# A helical minibinder against an archaeal uL30 protein

The site on this target, a uL30 family ribosomal protein from a Candidatus Woesearchaeota archaeon, mixes lysines and arginines with tyrosines, a phenylalanine and a leucine, many of them on loops. A binder has to accommodate the positive charges while covering the nonpolar surfaces between them. All structures and binding effects described here are model predictions, not experimental findings.

Target sequence: MSSEKIAVIRIRGLTGVRHDIDATLKKLRLYKKNYCVVLPKTKDYLGMVNKIKDYATWGEIDEDTYNLLLEKRKEKSAKPNGEQIKKFFRLNSPKKGYGRKGIKVAFGNGGALGYRENKINELIARMV

Starting binder: DLRRKVRVHAKRIQRAEILIDSGRVSAARGRRLQRLQRRALREVQRYVAEARARGMDISELEMILEEAEVYVEDGLRDLEKLIEAERRRRQ

Predicted complex (target, then binder):
């Protein structure tokens, strides 16, 4: 049985990030804008995502979209053994942007931030 | 100490990436910043190795090292964009 998974995309950059938010972003390996991670939908990960809600957008990723990420954007790890894939994806800026009102306004208000349900899948498709 | 030294060099790498990514520096300055990133990465690697040899808990330092490696990789990618943009302006 496949577990439900979420995709989280960092949409705000490196400057002016509060220390505790920065620490959470780095633990999730969201090091730069347009980075994407796929996580199990668990209480602990949802708590971390909520902490970074002003810097990222997220939603439930479907299998087709996850396979697209793996096909188009997976990268080998730089670790000495070289056999693992990186635990994050570097994505392109989205075609047509993140949202009409920009990256500092919530998705529900016409912007980009936060939970976007299954709309995360079309966003990822515009960023591969 | 070693943790502070790791953080200092890692911050230099990040700051250099912000400048290269901005697109507001020349290709020549971008090359110098990328060289700085590579040198600072070697220092991060050296201090993490020293911390490991001392038996310190290096879990945080390994995360900082991974982050620094990512920024050096992106610095090179962004430098290539900077060079291409400069070339187009000269045409």
């Amino acid at each position: 049985m496949s577990s439900e998974k979420i995709a989280v995309i960092r949409i705000r950059g490196l400057t002016g990030v509060r220390h505790d938010i920065d620490a959470t972003l780095k633990k999730l390996r969201l090091y730069k804008k347009n980075y994407c991670v796929v996580l199990p939908k668990t209480k602990d990960y949802l708590g971390m995502v909520n902490k970074i809600k002003d810097y990222a957008t997220w939603g439930e990723i479907d299998e087709d979209t996850y396979n697209l990420l793996l096909e188009k954007r997976k990268e080998k790890s730089a670790k000495p053994n070289g056999e693992q894939i990186k635990k994050f994806f570097r994505l392109n800026s989205p075609k047509k942007g993140y949202g009409r009102k920009g990256i500092k306004v919530a998705f529900g208000n016409g912007g980009a931030l936060g939970y976007r349900e299954n709309k995360i899948n079309e966003l990822i498709a515009r960023m591969v | 100490d070693l943790r502070r030294k790791v953080r200092v060099h890692a911050k230099r790498i990040q700051r250099a990436e912000i400048l290269i990514d901005s697109g507001r520096v020349s290709a020549a300055r971008g090359r110098r910043l990328q060289r700085l990133q590579r040198r600072a990465l070697r220092e991060v690697q050296r201090y993490v190795a020293e911390a490991r040899a001392r038996g310190m808990d290096i879990s945080e330092l390994e995360m900082i090292l991974e982050e620094a490696e990512v920024y050096v990789e992106d610095g090179l990618r962004d430098l290539e964009k900077l060079i291409e943009a400069e070339r187009r302006r000269r045409q």

The 91-residue binder met the target with helices 1 and 3. On helix 1, E17 paired with target K32 and I18 lay against target L14. Helix 3 ran across the target's Y31 and Y35 and presented acidic side chains to its K26, R29, K32, K86 and R90. Each mutant was made from the current lead, the best design up to that point, and compared with it.

## Around target K26, K32 and R90

Taken on its own, E67F appeared to favor predicted binding. Binder E67, on helix 3, had rested against target K26 and Y31 and formed a salt bridge with the lysine. Phenylalanine gave up the bridge but kept the packing, probably because a ring suits both a tyrosine neighbor and the hydrocarbon stem of a lysine. Target K26 also gained a hydrogen bond from binder Q14 and contact with binder Y71. This mutant became the current lead.

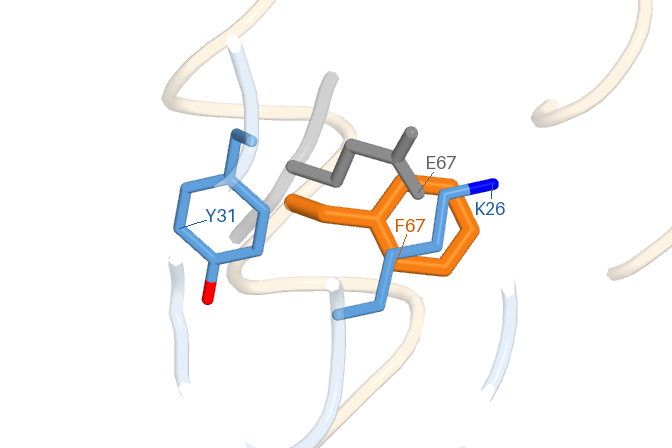
E67F beside target K26 and Y31, with the old side chain in gray, the new one in orange and target residues in blue. These views use one predicted model apiece and draw its polar contacts as dashes; the discussion ignores those that don't recur across predictions.

The call for E73K was that predicted binding went down. Further along helix 3, E73 had formed salt bridges with target K86 and R90. Lysine, presumably repelled by both, found no lasting partner. Binder E66 also lost its packing against target R29, and binder R77 its salt bridge to target E75.

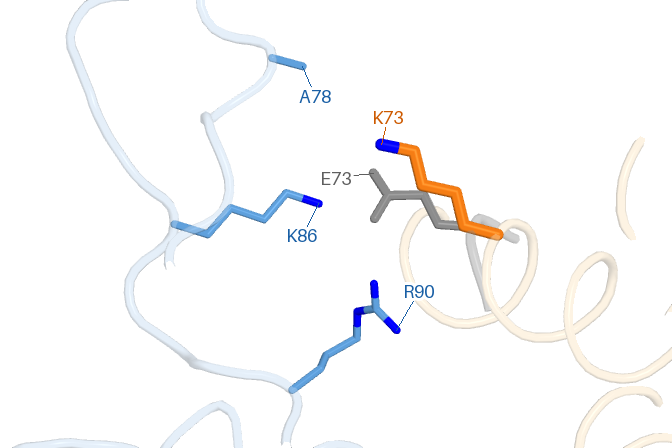
E73K with target A78, K86 and R90.

With D21I, binding to the target was likely to be poorer. In the current lead, D21 on helix 1 formed a salt bridge with target K32. Isoleucine only grazed that lysine and target L14, so the charge pair was lost with little nonpolar contact in return.

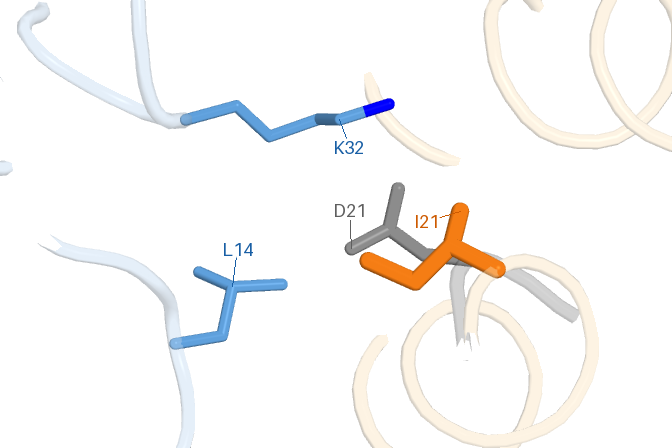
D21I with target L14 and K32.

Modelled binding, given E73T, dropped. Short, neutral threonine hardly reached target R90 and could not replace the glutamate's bridges to K86 and R90. The link from binder R77 to target E75 disappeared again. Avoiding a positive charge here was evidently not enough.

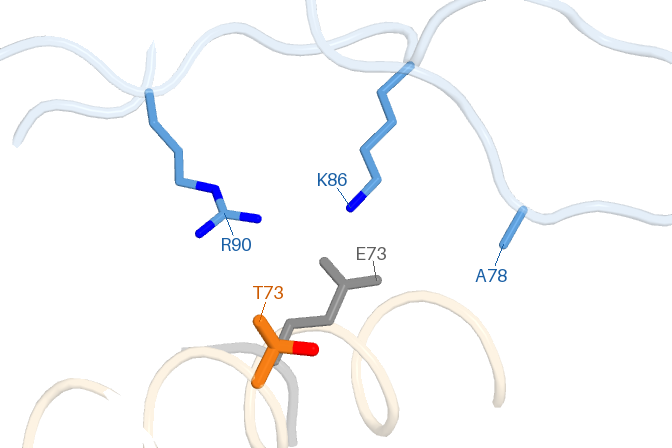
E73T with target A78, K86 and R90.

Our model estimated that E73Q diminished binding. Glutamine has nearly the shape of glutamate and made a hydrogen bond to target R90, but it could form no salt bridge. Binder R77 lost its contacts with target E75 and R90 as well. Together, the replacements at position 73 suggested that the negative charge itself mattered.

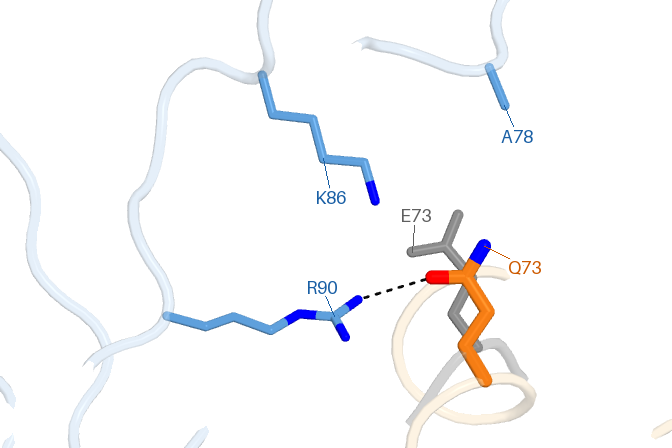
E73Q with target A78, K86 and R90.

By itself, D21Q appeared to disfavor predicted binding strongly. The aspartate's bridge to target K32 gave way to glancing contact with K32 and L14, and binder E66 no longer packed against target R29. Loss of the charge was a plausible cause, though the contacts did not make clear why glutamine fared so badly.

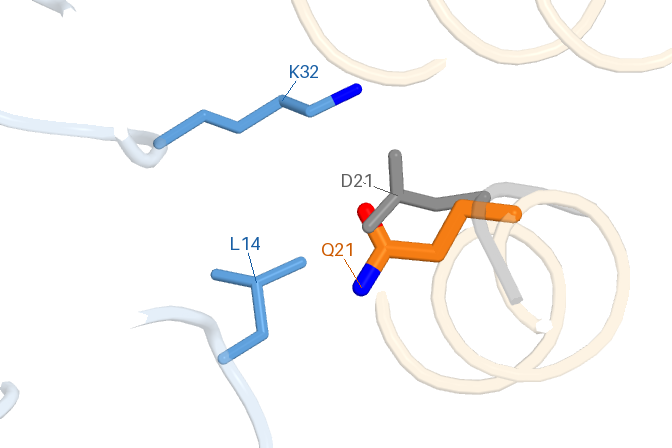
D21Q with target L14 and K32.

## Helix 3 along the target's Y31 loop

For D74E, the computed call was that binding went up. Binder D74 had packed against target K32, bridged to K32 and R90, and hydrogen-bonded to Y35. Glutamate lost the R90 bridge, kept the rest and added packing against Y35, so its extra methylene may have given a better fit between lysine and tyrosine.

The surroundings shifted too. Binder Q14 gained a hydrogen bond to target D22 and binder D21 settled against target L14, while binder Y71 stopped packing against target L14, K26 and K32. The current lead now carried both E67F and D74E.

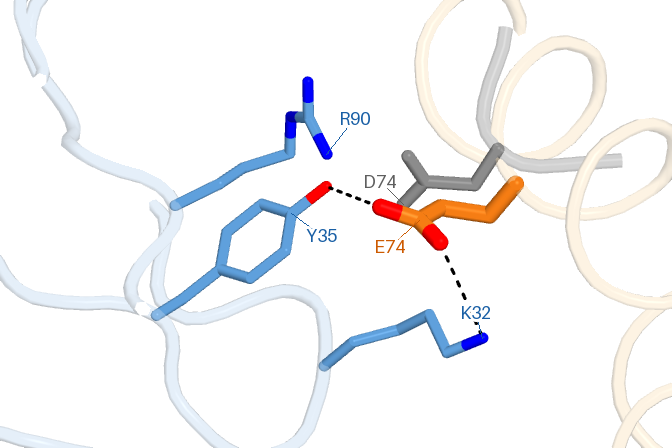
D74E with target K32, Y35 and R90.

Once Y71W was made, binding was expected to be much poorer. Binder Y71 had lain against target Y31 and hydrogen-bonded to its backbone. Tryptophan made only faint contact with Y31 and K32. Its larger ring, which lacks the hydroxyl, apparently could not take the same seat.

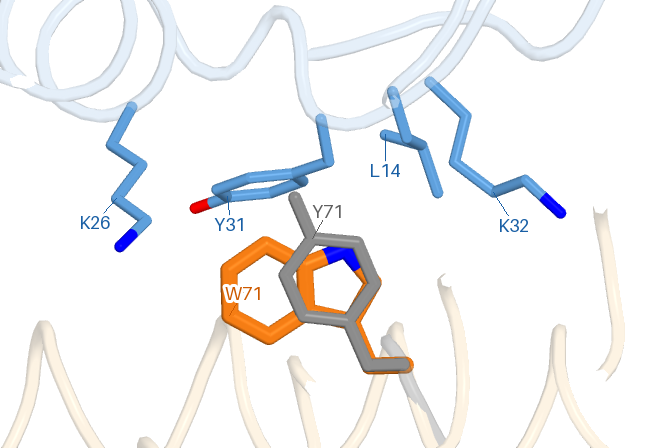
Y71W with target L14, K26, Y31 and K32.

Predicted binding fell sharply with E74K. The glutamate had paired with target K32 and hydrogen-bonded to Y35, packing against both. The mutant could not be placed on the target with confidence, so its contacts were unknown. A positive charge facing K32 and close to R90 was the likely difficulty.

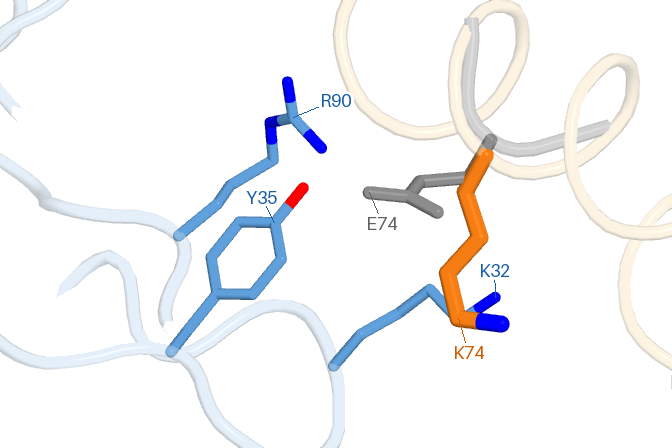
E74K, laid onto the pose of the current lead, with target K32, Y35 and R90.

The model estimated that E66I greatly weakened binding. Binder E66 had packed against target R29 and Y31, with a salt bridge to the arginine and a hydrogen bond to the tyrosine. Isoleucine can make neither bond and scarcely met either residue, which probably explained the drop. Binder Y71 took over from D21 against target L14, and binder E74 gained a bridge to target R90, without making up the loss.

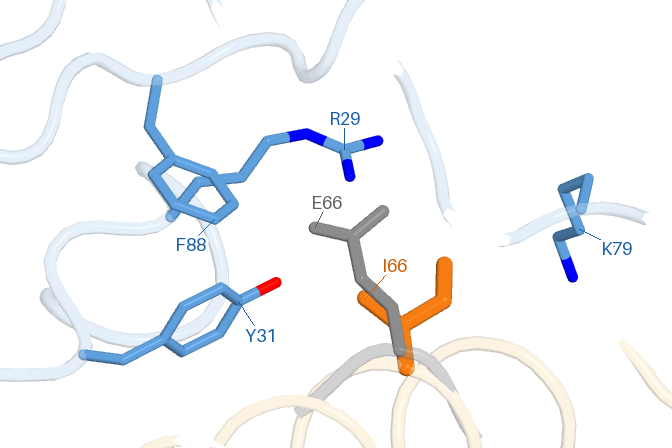
E66I with target R29, Y31, K79 and F88.

## Around target L14, Y31 and K32

Considered alone, D21S appeared to disfavor modelled binding. The aspartate now both touched target L14 and paired with K32, and serine barely reached either, although binder Y71 picked up contact with L14. Nonpolar, long polar and small polar replacements had all lost the K32 bridge, pointing to a need for negative charge at position 21.

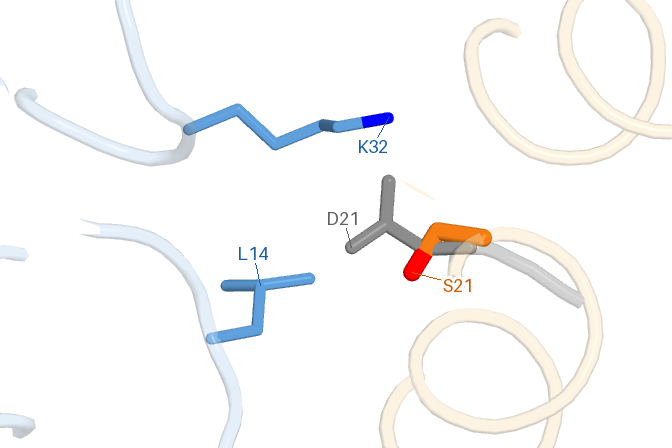
D21S with target L14 and K32.

The prediction for I18N was that binding went far down. Asparagine on helix 1 still touched target L14, as isoleucine had, but a polar amide is presumably a poor partner for leucine. Binder Q14 also lost its hydrogen bond to target D22, and binder D21 its contact with L14, suggesting that the helix sat less snugly.

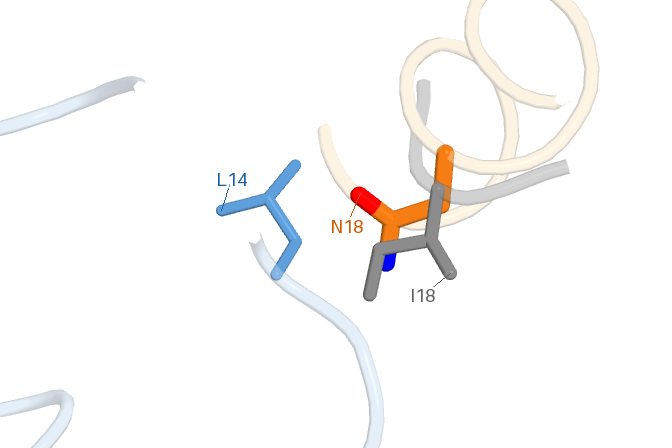
I18N with target L14.

If E17K was introduced, binding was likely to be far poorer. The salt bridge from binder E17 to target K32 turned into a close approach of like charges. One helical turn away, binder D21 lost both its own bridge to K32 and its packing against target L14, so the repulsion seemed to disturb neighboring contacts too.

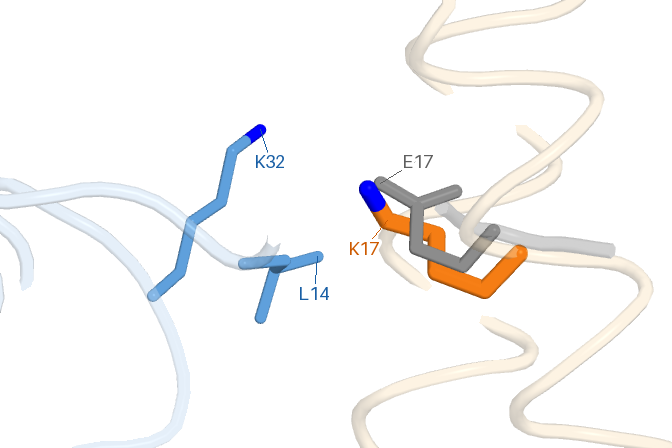
E17K with target L14 and K32.

Computed binding to the target, given Y71M, declined. Methionine kept the packing against target Y31 but could not reproduce the tyrosine's hydrogen bond to the backbone. On helix 1, Q14 let go of target D22 and D21 of target L14. Both replacements of Y71 had lacked that backbone bond, and the retained packing may explain why methionine cost less than tryptophan.

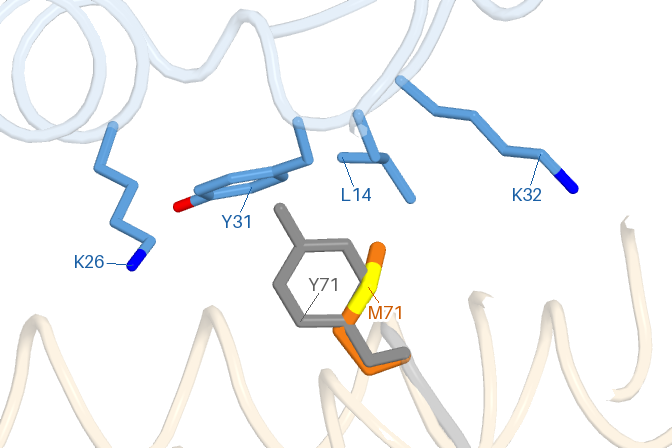
Y71M with target L14, K26, Y31 and K32.

Our model indicated that E17D diminished binding substantially. Aspartate kept the salt bridge to target K32, yet binder Q14 lost its bond to target D22 and binder D21 its contact with target L14. The shorter side chain may have held the lysine only at some cost to the placement of helix 1. These modest contact changes did not fully account for the size of the effect.

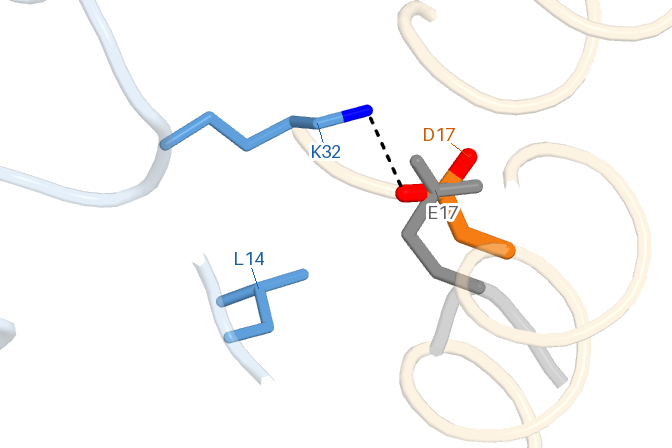
E17D with target L14 and K32.

On its own, I18P appeared to disfavor predicted binding heavily. Proline lost the isoleucine's contact with target L14, and since it has no backbone NH, it may also have distorted helix 1. Binder D21, E73 and R77 lost contacts with target K32, K86 and R90, respectively. New contacts from binder E66 to target F88, Y71 to K32 and E74 to R90 did not compensate.

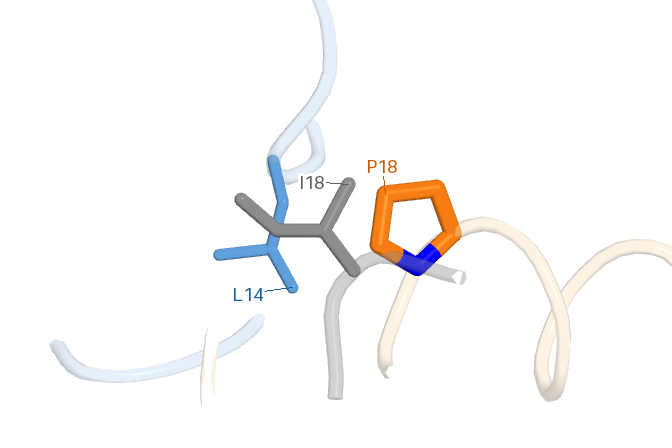
I18P with target L14.

## Helix 3 beside target F88 and R90

The modelled call for R77Y was that binding went down. Binder R77 had packed against target R90 despite their like charges. Tyrosine removed that apparent conflict, and binder E73 and E74 both gained bridges to R90, but the ring made no stable contact with the target. The arginine's packing may have been worth more than its charge cost.

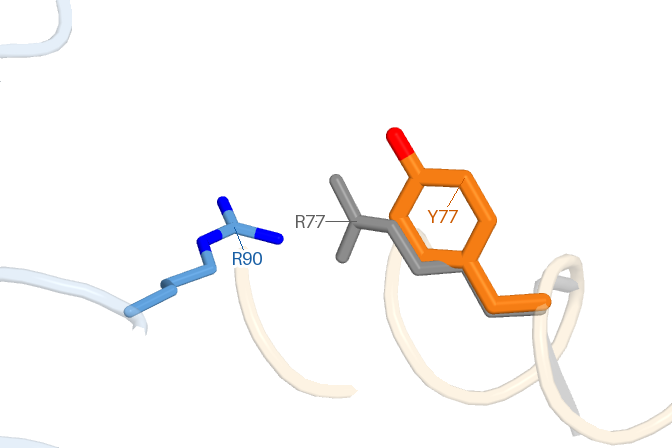
R77Y with target R90.

With V70M in place, binding was expected to be poorer. Binder V70 had nestled among target Y31, Y35 and F88. The longer methionine kept Y31 and F88 but exchanged Y35 for R90, suggesting that compact valine fitted the aromatic cluster better. Binder E73 and E74 gained bridges to R90 while binder R77 lost contact with it, and binder Y71 replaced D21 against target L14.

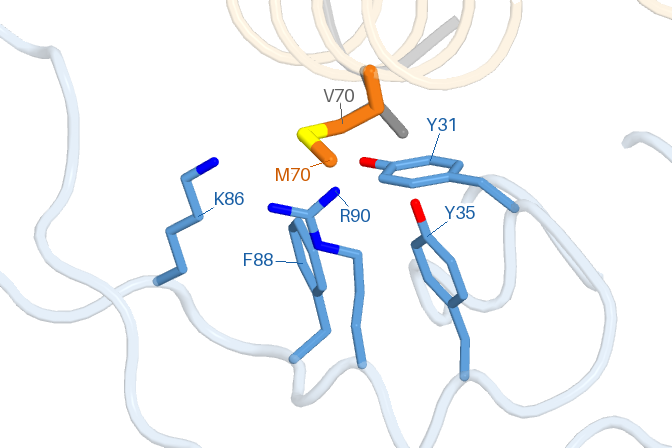
V70M with target Y31, Y35, K86, F88 and R90.

Predicted binding, given R77W, dropped. Like tyrosine, tryptophan gave up the arginine's packing against target R90 and found no steady contact of its own. Binder E73 and E74 again bridged to R90 and binder Y71 reached target L14, while binder Q14 and D21 lost contact with target D22 and L14, respectively. Extra salt bridges to R90 once more seemed insufficient to offset the losses.

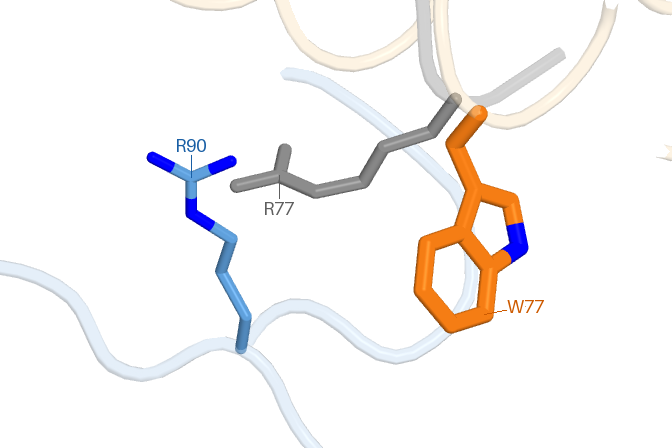
R77W with target R90.

## The interface as a whole

The best design carried E67F and D74E. Its predicted binding was far better than that of the starting binder, and its interface was modelled with confidence.

Final binder: DLRRKVRVHAKRIQRAEILIDSGRVSAARGRRLQRLQRRALREVQRYVAEARARGMDISELEMILEFAEVYVEEGLRDLEKLIEAERRRRQ

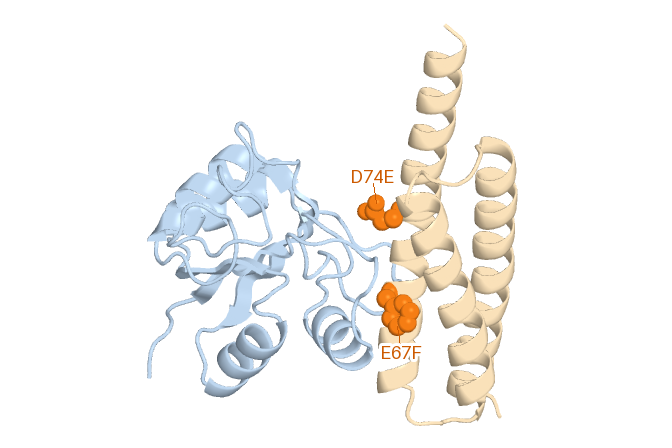
The final complex, with the target in pale blue, the binder in pale orange and the side chains that differ from the start as orange spheres.

The predictions favored a binder that surrounded target K32 with acidic side chains of suitable length: glutamate at 17, aspartate at 21 and glutamate at 74, which also engaged target Y35. Binder D78 paired with the same lysine but was never varied. Glutamate was also preferred at 66, facing target R29 and Y31, and at 73, facing target K86.

Among those charges, the predictions favored closely fitted nonpolar and aromatic residues. These were isoleucine at 18 against target L14, phenylalanine at 67 against target K26 and Y31, valine at 70 in the target's aromatic cluster, and tyrosine at 71 with its hydrogen bond to the backbone of target Y31. Arginine at 77, beside target R90, did better than either aromatic replacement.

The models argued against neutralizing the acids at 21, 66 and 73, placing lysine at 17, 73 or 74, shortening E17, putting asparagine or proline at 18, and enlarging the side chain at 70 or 71. Salt bridges alone were an unreliable guide, since both mutations that improved predicted binding gave one up while keeping or extending the packing against a target tyrosine.